Student: The target is a TraR/DksA family transcriptional regulator from an uncultured Jatrophihabitans species: MTSLTMSSPSPTTVEQLRRRLVAQRDFRLEQLQQLEIPRDARTMSRAHREVYISLAVGARTALHELNSALRRIETGRFGRCVTCDTALEPAVLETLPQTARCLDCQRAALDDEPSAATTSGAAAAR

The starting nanobody, numbered sequentially along its chain, is: QVQLVETGGGLVQPGGSLRLSCTASGFTFRLYEMTWYRQAPGKQRELVAVIDGFDGSTNYTDSVRGRFTISRDNTKNMVYLQMNSLKPEDTAVYYCNVLSGDSWGQGTQVTVSS

In silico complex, binder last:
Amino acid sequence: MTSLTMSSPSPTTVEQLRRRLVAQRDFRLEQLQQLEIPRDARTMSRAHREVYISLAVGARTALHELNSALRRIETGRFGRCVTCDTALEPAVLETLPQTARCLDCQRAALDDEPSAATTSGAAAAR
Amino acid sequence: QVQLVETGGGLVQPGGSLRLSCTASGFTFRLYEMTWYRQAPGKQRELVAVIDGFDGSTNYTDSVRGRFTISRDNTKNMVYLQMNSLKPEDTAVYYCNVLSGDSWGQGTQVTVSS
């Protein structure tokens, strides 16, 4: 019994984590709505524009991770690594329910192919 | 309250086409990612297609890529799924969703049979 006790979270635990994910998603949507810049603000200083872009990129990145986790819940795939399908540690999911990869797969993606972060946008759809 | 209504399903022969529609109300449509799912009897619900709320970017599960196209019309609060080259494996009830937890529509049945 080598990979024994790591099982999918209970339906009750998944529902609790879903509610936290939805709350975080709604926060990010509100954040992006508040960052809605009236657009070609050509008179905006370079410093202000750089801050807006950075905040918006961060919020959109977080939102994509949250939406991906919610989709995994709806398809019965929550709690498993999207790359190798191994069960994720319950403590990791309790802390960071949007976690998509086990430590080994996340490390491999960062070490071998930095551009995998760009590809993970497509993988997150799964 | 979020409400989602799917229409456009039906019976088609293999190789045929259908266009599904989803009318959404009760939320700020343009900000939300919208998703089509499908579920065949006795099987888990499967992701089909996703469309982003900010830039309209799309993604698809591998089995439908190149055959299905998701789109949205924010002025009408509608999401569409154009399904071409339909196969018997596409037979399912199709649902649109915004992942708000308990806000699912009734779905629309698509049956591909010779």

Tutor: Every structure and binding outcome here is a model's prediction, not a measurement.

Student: What happens with Glu33Asn and Leu99Ser together?

Tutor: The mutant is predicted to bind far worse. The binder's Glu33, in CDR1, forms a salt bridge with target Arg71, while Leu99, in CDR3, rests against target Leu70, Arg71 and Glu74. With the charge and the hydrophobic bulk both gone, the model cannot place the binder reliably. Either loss could be responsible.

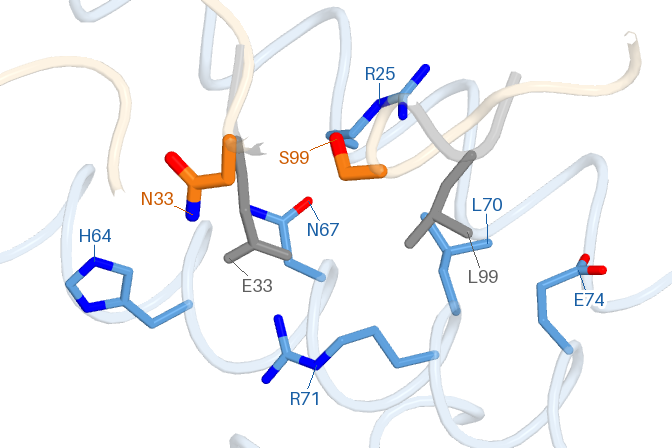
Glu33Asn and Leu99Ser overlaid on the earlier pose near Arg25, Asn67, Leu70, Arg71 and Glu74, with old side chains gray, new ones orange and target residues blue. Dashes in these pictures mark polar contacts in a single prediction; a bond that most other predictions lack is treated as absent in the text.

Student: And Val50Ala with Val98His?

Tutor: These are predicted to strengthen binding greatly, and the mutant becomes the template. In CDR2, Ala50 only grazes target Arg71, where valine pressed against it. In CDR3, His98 loses valine's backbone hydrogen bond to target Arg25. The gains lie elsewhere: binder Glu33 and Asn59 settle against Arg71, and framework Tyr37 hydrogen-bonds to target Glu74, although binder Arg45 loses its salt bridge there. Alanine may make room around Arg71, but neither substitution is tested alone.

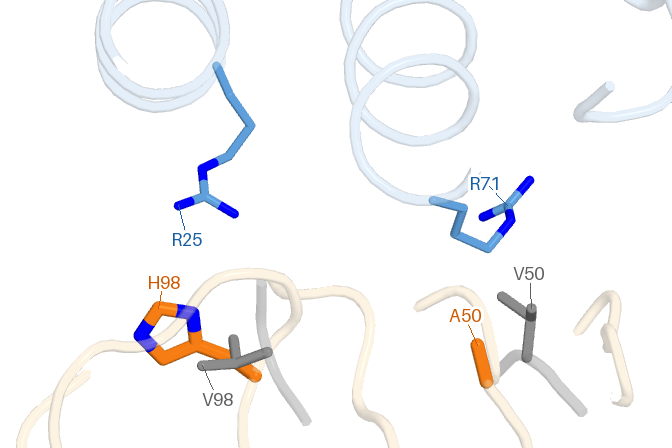
Val50Ala and Val98His with target Arg25 and Arg71.

Student: What about Tyr32Trp with Asn59Ile?

Tutor: The model finds this mutant less likely to bind. In CDR1, Trp32 keeps tyrosine's contact with target Leu29 and adds Arg25. In CDR2, Ile59 touches target Arg71 as asparagine did. These contacts don't explain the decline.

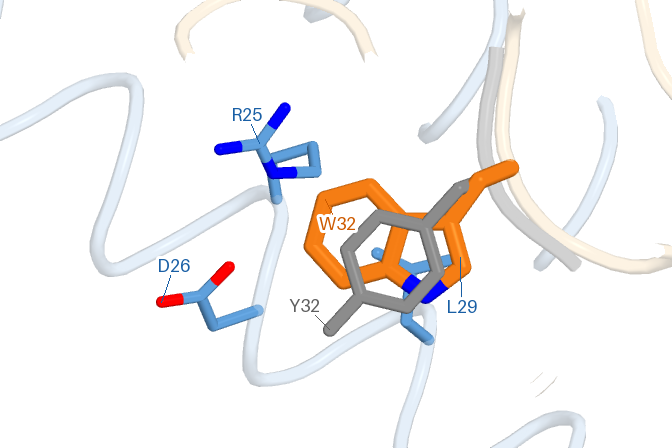
Tyr32Trp beside target Arg25, Asp26 and Leu29.

Student: How do Arg30Lys and Ser100Gly fare?

Tutor: They are predicted to weaken binding. Lys30 preserves CDR1's salt bridge to target Glu36. In CDR3, Gly100 keeps a backbone hydrogen bond to target Glu74 but loses the one from serine's hydroxyl. That is a plausible cost, though lysine may contribute.

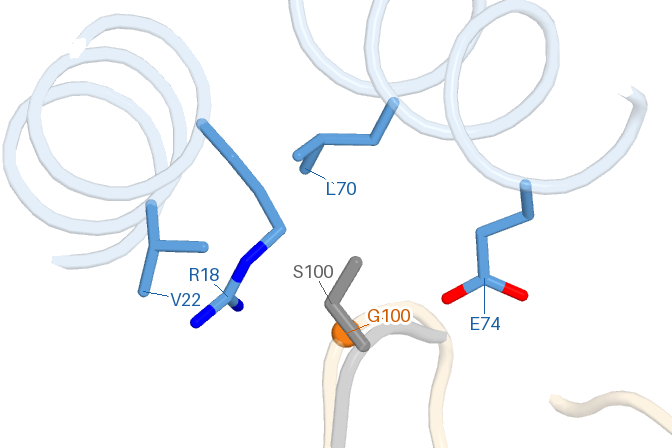
Ser100Gly near target Leu70 and Glu74.

Student: And Ser100Lys alone?

Tutor: It is predicted to impair binding severely. Serine's two hydrogen bonds to target Glu74 give way to a complex the model cannot settle. Lysine might seem a natural partner for glutamate, but target Arg18 and Arg25 are nearby and may repel it.

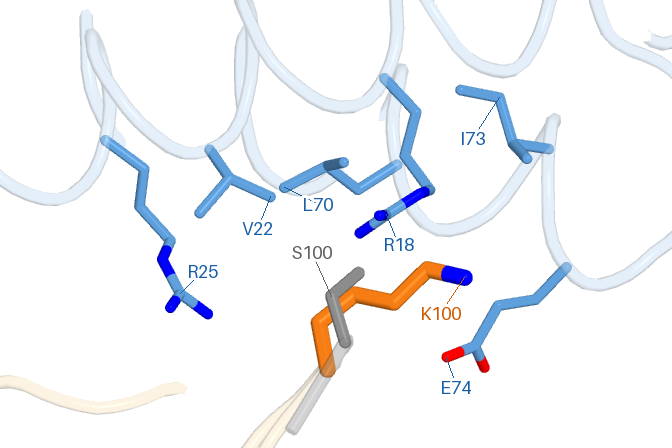
Ser100Lys among target Arg18, Arg25, Leu70 and Glu74.

Student: What does Ser100His do?

Tutor: This mutant is predicted to bind better and becomes the template. His100 gives up the backbone hydrogen bond to target Glu74, but its side chain bonds to that residue and lies against it and Leu70. A compact, polar ring probably suits this partly hydrophobic, partly acidic spot. The binder also shifts: its Leu47 meets target Arg71, and its Leu99 leaves Asn67, Leu70 and Arg71 for Arg25.

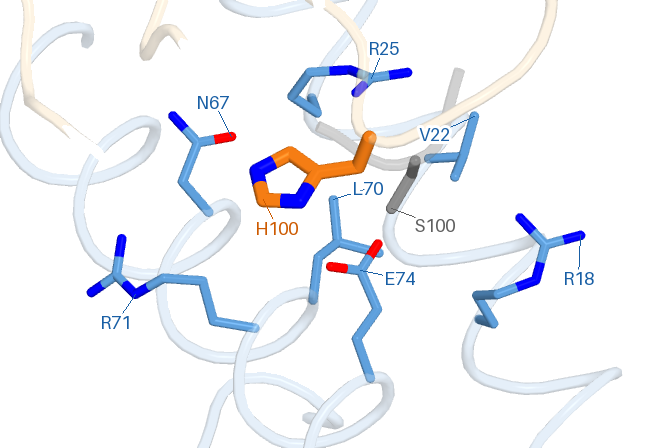
Ser100His with target Arg25, Leu70, Arg71 and Glu74.

Student: What about Asp55Thr?

Tutor: Predicted binding is essentially unchanged, so the template stays. In this pose, neither side chain at this CDR2 position keeps a lasting contact with the target.

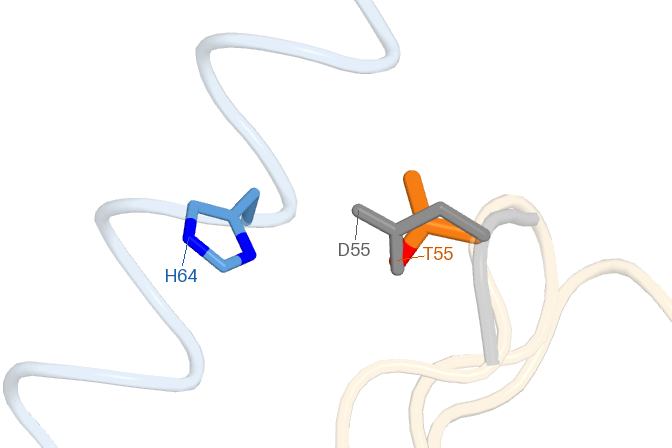
Asp55Thr near target His64.

Student: And its neighbour, with Phe54Tyr?

Tutor: The mutant is about as likely to bind, by the model. Phe54 lies against target Leu32 and Arg60, whereas tyrosine keeps only Arg60. The Leu32 contact appears dispensable here.

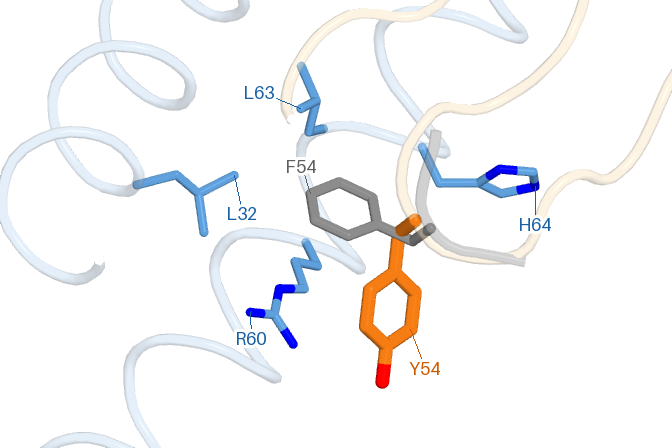
Phe54Tyr with target Leu32, Arg60, Leu63 and His64.

Student: What comes of Ala50Val with His100Gly?

Tutor: Together they are predicted to weaken binding sharply. Val50 presses against target Arg71 again, while binder Leu47 and Asn59 lose touch with it. Gly100 has no ring to lay against target Leu70 and Glu74, leaving only a backbone hydrogen bond to Glu74, and the pose moves. Both substitutions may cost something.

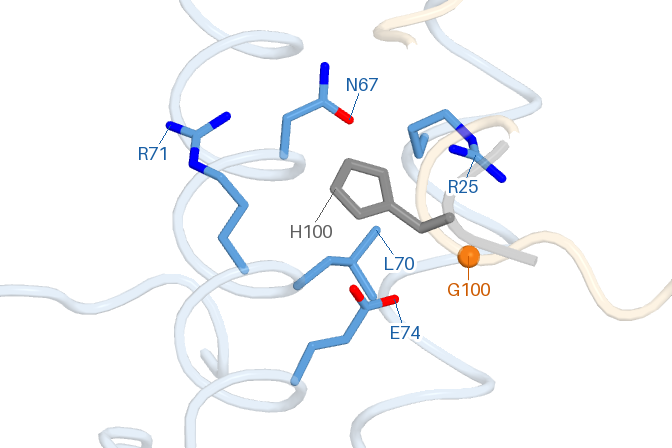
His100Gly near target Leu70, Arg71 and Glu74.

Student: And Thr28Asn with His100Ser?

Tutor: This mutant is predicted to bind worse. In CDR1, Asn28 hydrogen-bonds to target Glu36 instead of Gln33. Ser100 makes two hydrogen bonds to target Glu74 but lacks the ring's packing, and binder Leu99 slips off target Arg25. Since histidine has already outdone serine in isolation, its removal is the likelier cause.

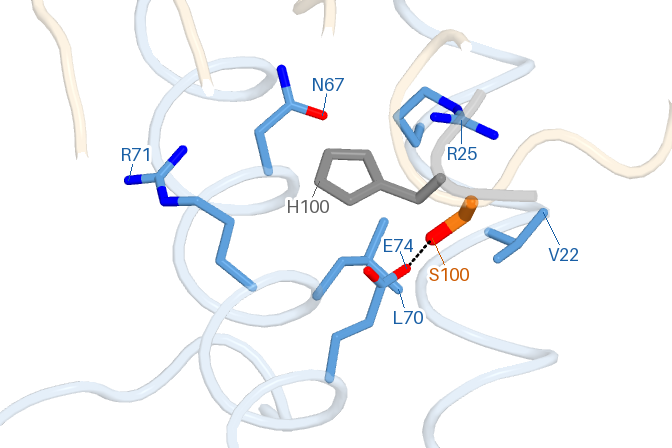
His100Ser with target Arg25, Leu70 and Glu74.

Student: How about Ala50Val with Asp102Glu?

Tutor: The pair is predicted to impair binding. In CDR3, the longer Glu102 reaches target Arg25 for a salt bridge that aspartate lacked. But Val50 again meets target Arg71 as binder Asn59 loses it, and framework Asp62 loses its salt bridge to target Arg77. Valine may crowd Arg71, though this mutant doesn't isolate it.

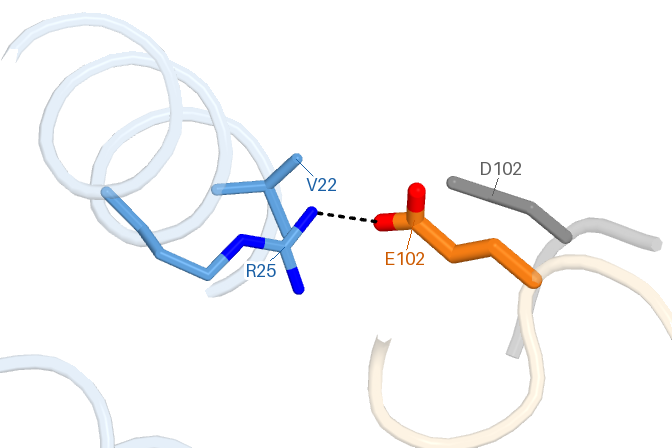
Asp102Glu beside target Val22 and Arg25.

Student: What about Leu31Phe with His100Ser?

Tutor: By the model, it is much less likely to bind. In CDR1, Phe31 touches target Leu32 and Gln33, just as leucine does. Ser100 again trades the ring's packing for a second hydrogen bond to target Glu74. The drop exceeds that of the previous serine mutant, hinting that phenylalanine fits poorly.

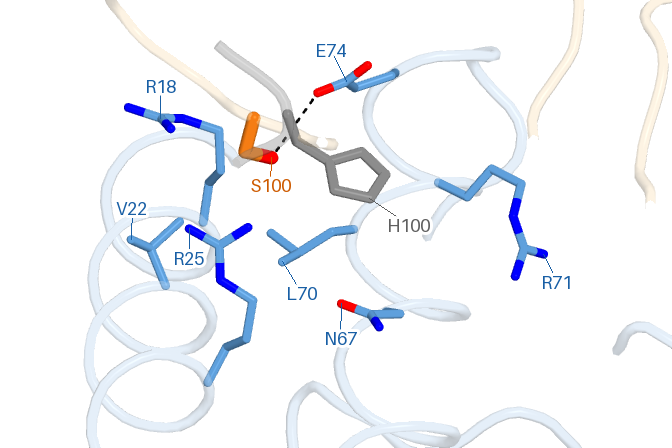
His100Ser near target Arg25, Leu70, Arg71 and Glu74.

Student: And Glu33Asp with His100Ser?

Tutor: Binding is predicted to weaken greatly. The shorter Asp33 keeps the salt bridge to target Arg71 but no longer lies along that side chain. The pose shifts, Ser100 holds target Glu74 by its backbone alone, and the bridge from binder Asp62 to target Arg77 breaks. Glutamate's reach may matter, on top of the cost of losing histidine.

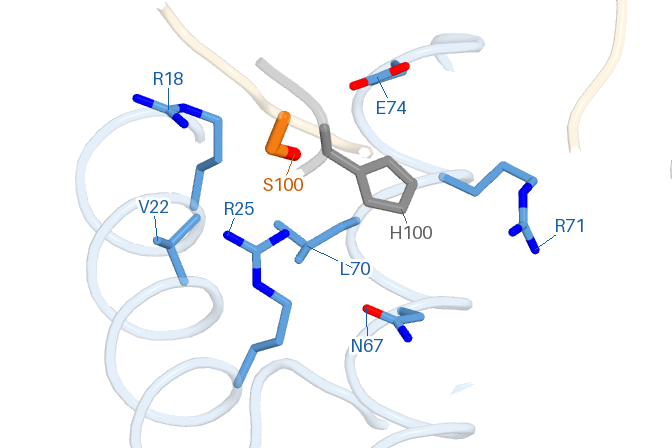
His100Ser with target Asn67, Leu70, Arg71 and Glu74.

Student: What happens with Phe54Tyr and Asp55Asn?

Tutor: Predicted binding holds about level. Tyr54 again keeps target Arg60 and loses Leu32, while Asn55, like aspartate, finds no stable partner. This part of CDR2 seems tolerant.

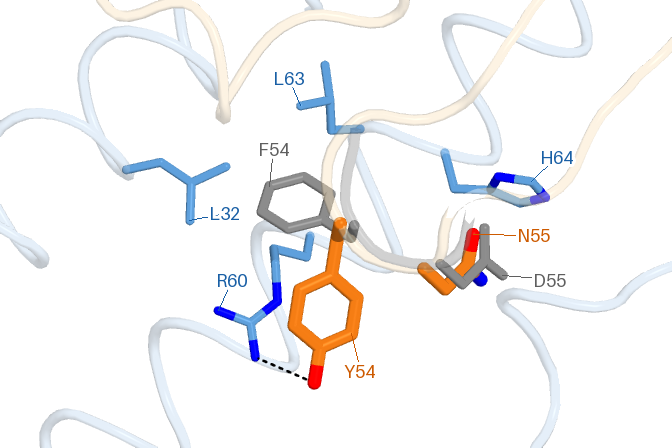
Phe54Tyr and Asp55Asn near target Leu32, Arg60 and His64.

Student: And Thr28Asn with Tyr32Phe?

Tutor: The mutant is predicted to bind about as well as the template. Asn28 switches its hydrogen bond from target Gln33 to Glu36, and Phe32 keeps tyrosine's contact with target Leu29, so the hydroxyl seems unnecessary. This also supports blaming serine for the earlier decline with Thr28Asn.

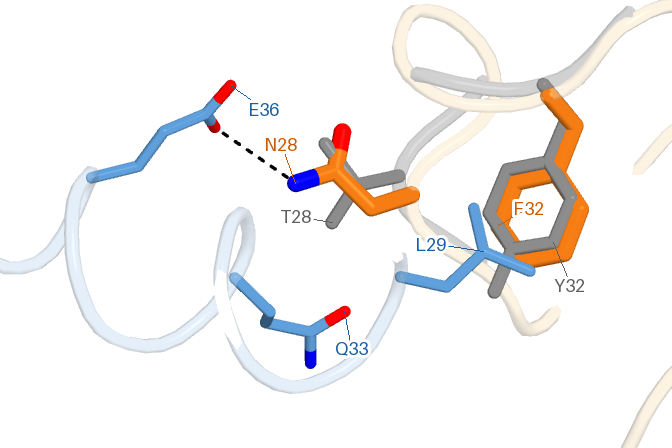
Thr28Asn and Tyr32Phe with target Leu29, Gln33 and Glu36.

Student: What about Leu31Ile with His100Tyr?

Tutor: These are predicted to impair binding heavily. Ile31 keeps target Leu32 and Gln33 and adds Leu29. Tyr100 still covers target Leu70 and Glu74 and reaches Arg18, but hydrogen-bonds to Leu70's backbone instead of Glu74. Binder Leu99 also loses its packing against target Arg25. The larger ring may fit badly, though isoleucine could share the blame.

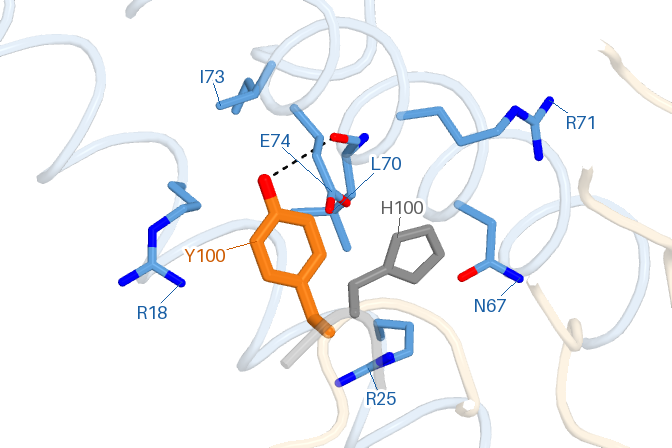
His100Tyr among target Arg18, Leu70, Ile73 and Glu74.

Student: And Asn59Trp?

Tutor: It makes no appreciable difference to predicted binding. Tryptophan keeps asparagine's contact with target Arg71 and adds Thr75 and Arg126, so covering more surface does not necessarily help.

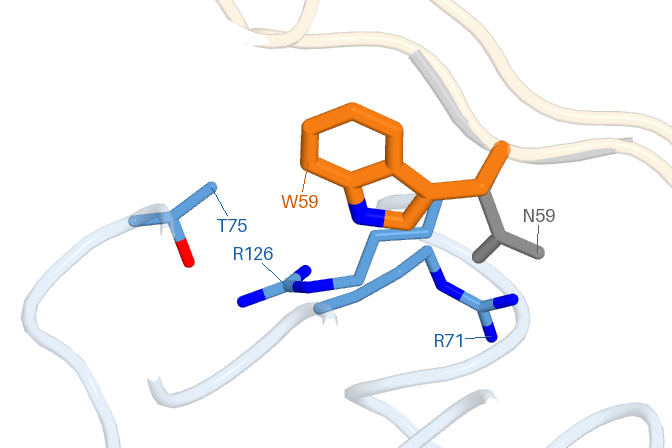
Asn59Trp with target Arg71, Thr75 and Arg126, the old binder overlaid on the new pose.

Student: Which design comes out best overall?

Tutor: The template carrying Val50Ala, Val98His and Ser100His, which is predicted to bind far better than the start, with a confidently modelled interface.

Its sequence is: QVQLVETGGGLVQPGGSLRLSCTASGFTFRLYEMTWYRQAPGKQRELVAAIDGFDGSTNYTDSVRGRFTISRDNTKNMVYLQMNSLKPEDTAVYYCNHLHGDSWGQGTQVTVSS

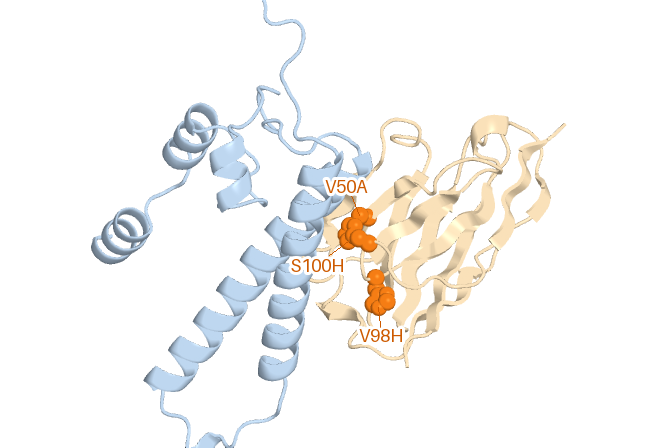
The final complex, with the target pale blue, the binder pale orange and side chains that differ from the start as orange spheres.

Student: So what does this target want from a binder?

Tutor: The predictions favor a close fit around its helical Leu70, Arg71 and Glu74. On the binder, that means a long acidic side chain at 33 for Arg71, with Leu47 and Asn59 alongside, and a small Ala50, whose benefit appears together with His98. Tyr37 and His100 hydrogen-bond to Glu74, and histidine's compact ring also covers Leu70. Leu99 lies against target Arg25, and Asp62 pairs with target Arg77.

CDR1 holds a second patch, with positive Arg30 facing target Glu36, Leu31 against Leu32 and Gln33, and tyrosine or phenylalanine at 32 over Leu29. Binder positions 28, 54 and 55 tolerate the modest changes tried.

The predictions argue against lysine or serine in place of His100. From combined substitutions, they also caution against glycine or tyrosine there, valine at 50, shortening or neutralizing Glu33, and replacing Leu31 or Leu99. Extra contacts alone do not ensure better predicted binding.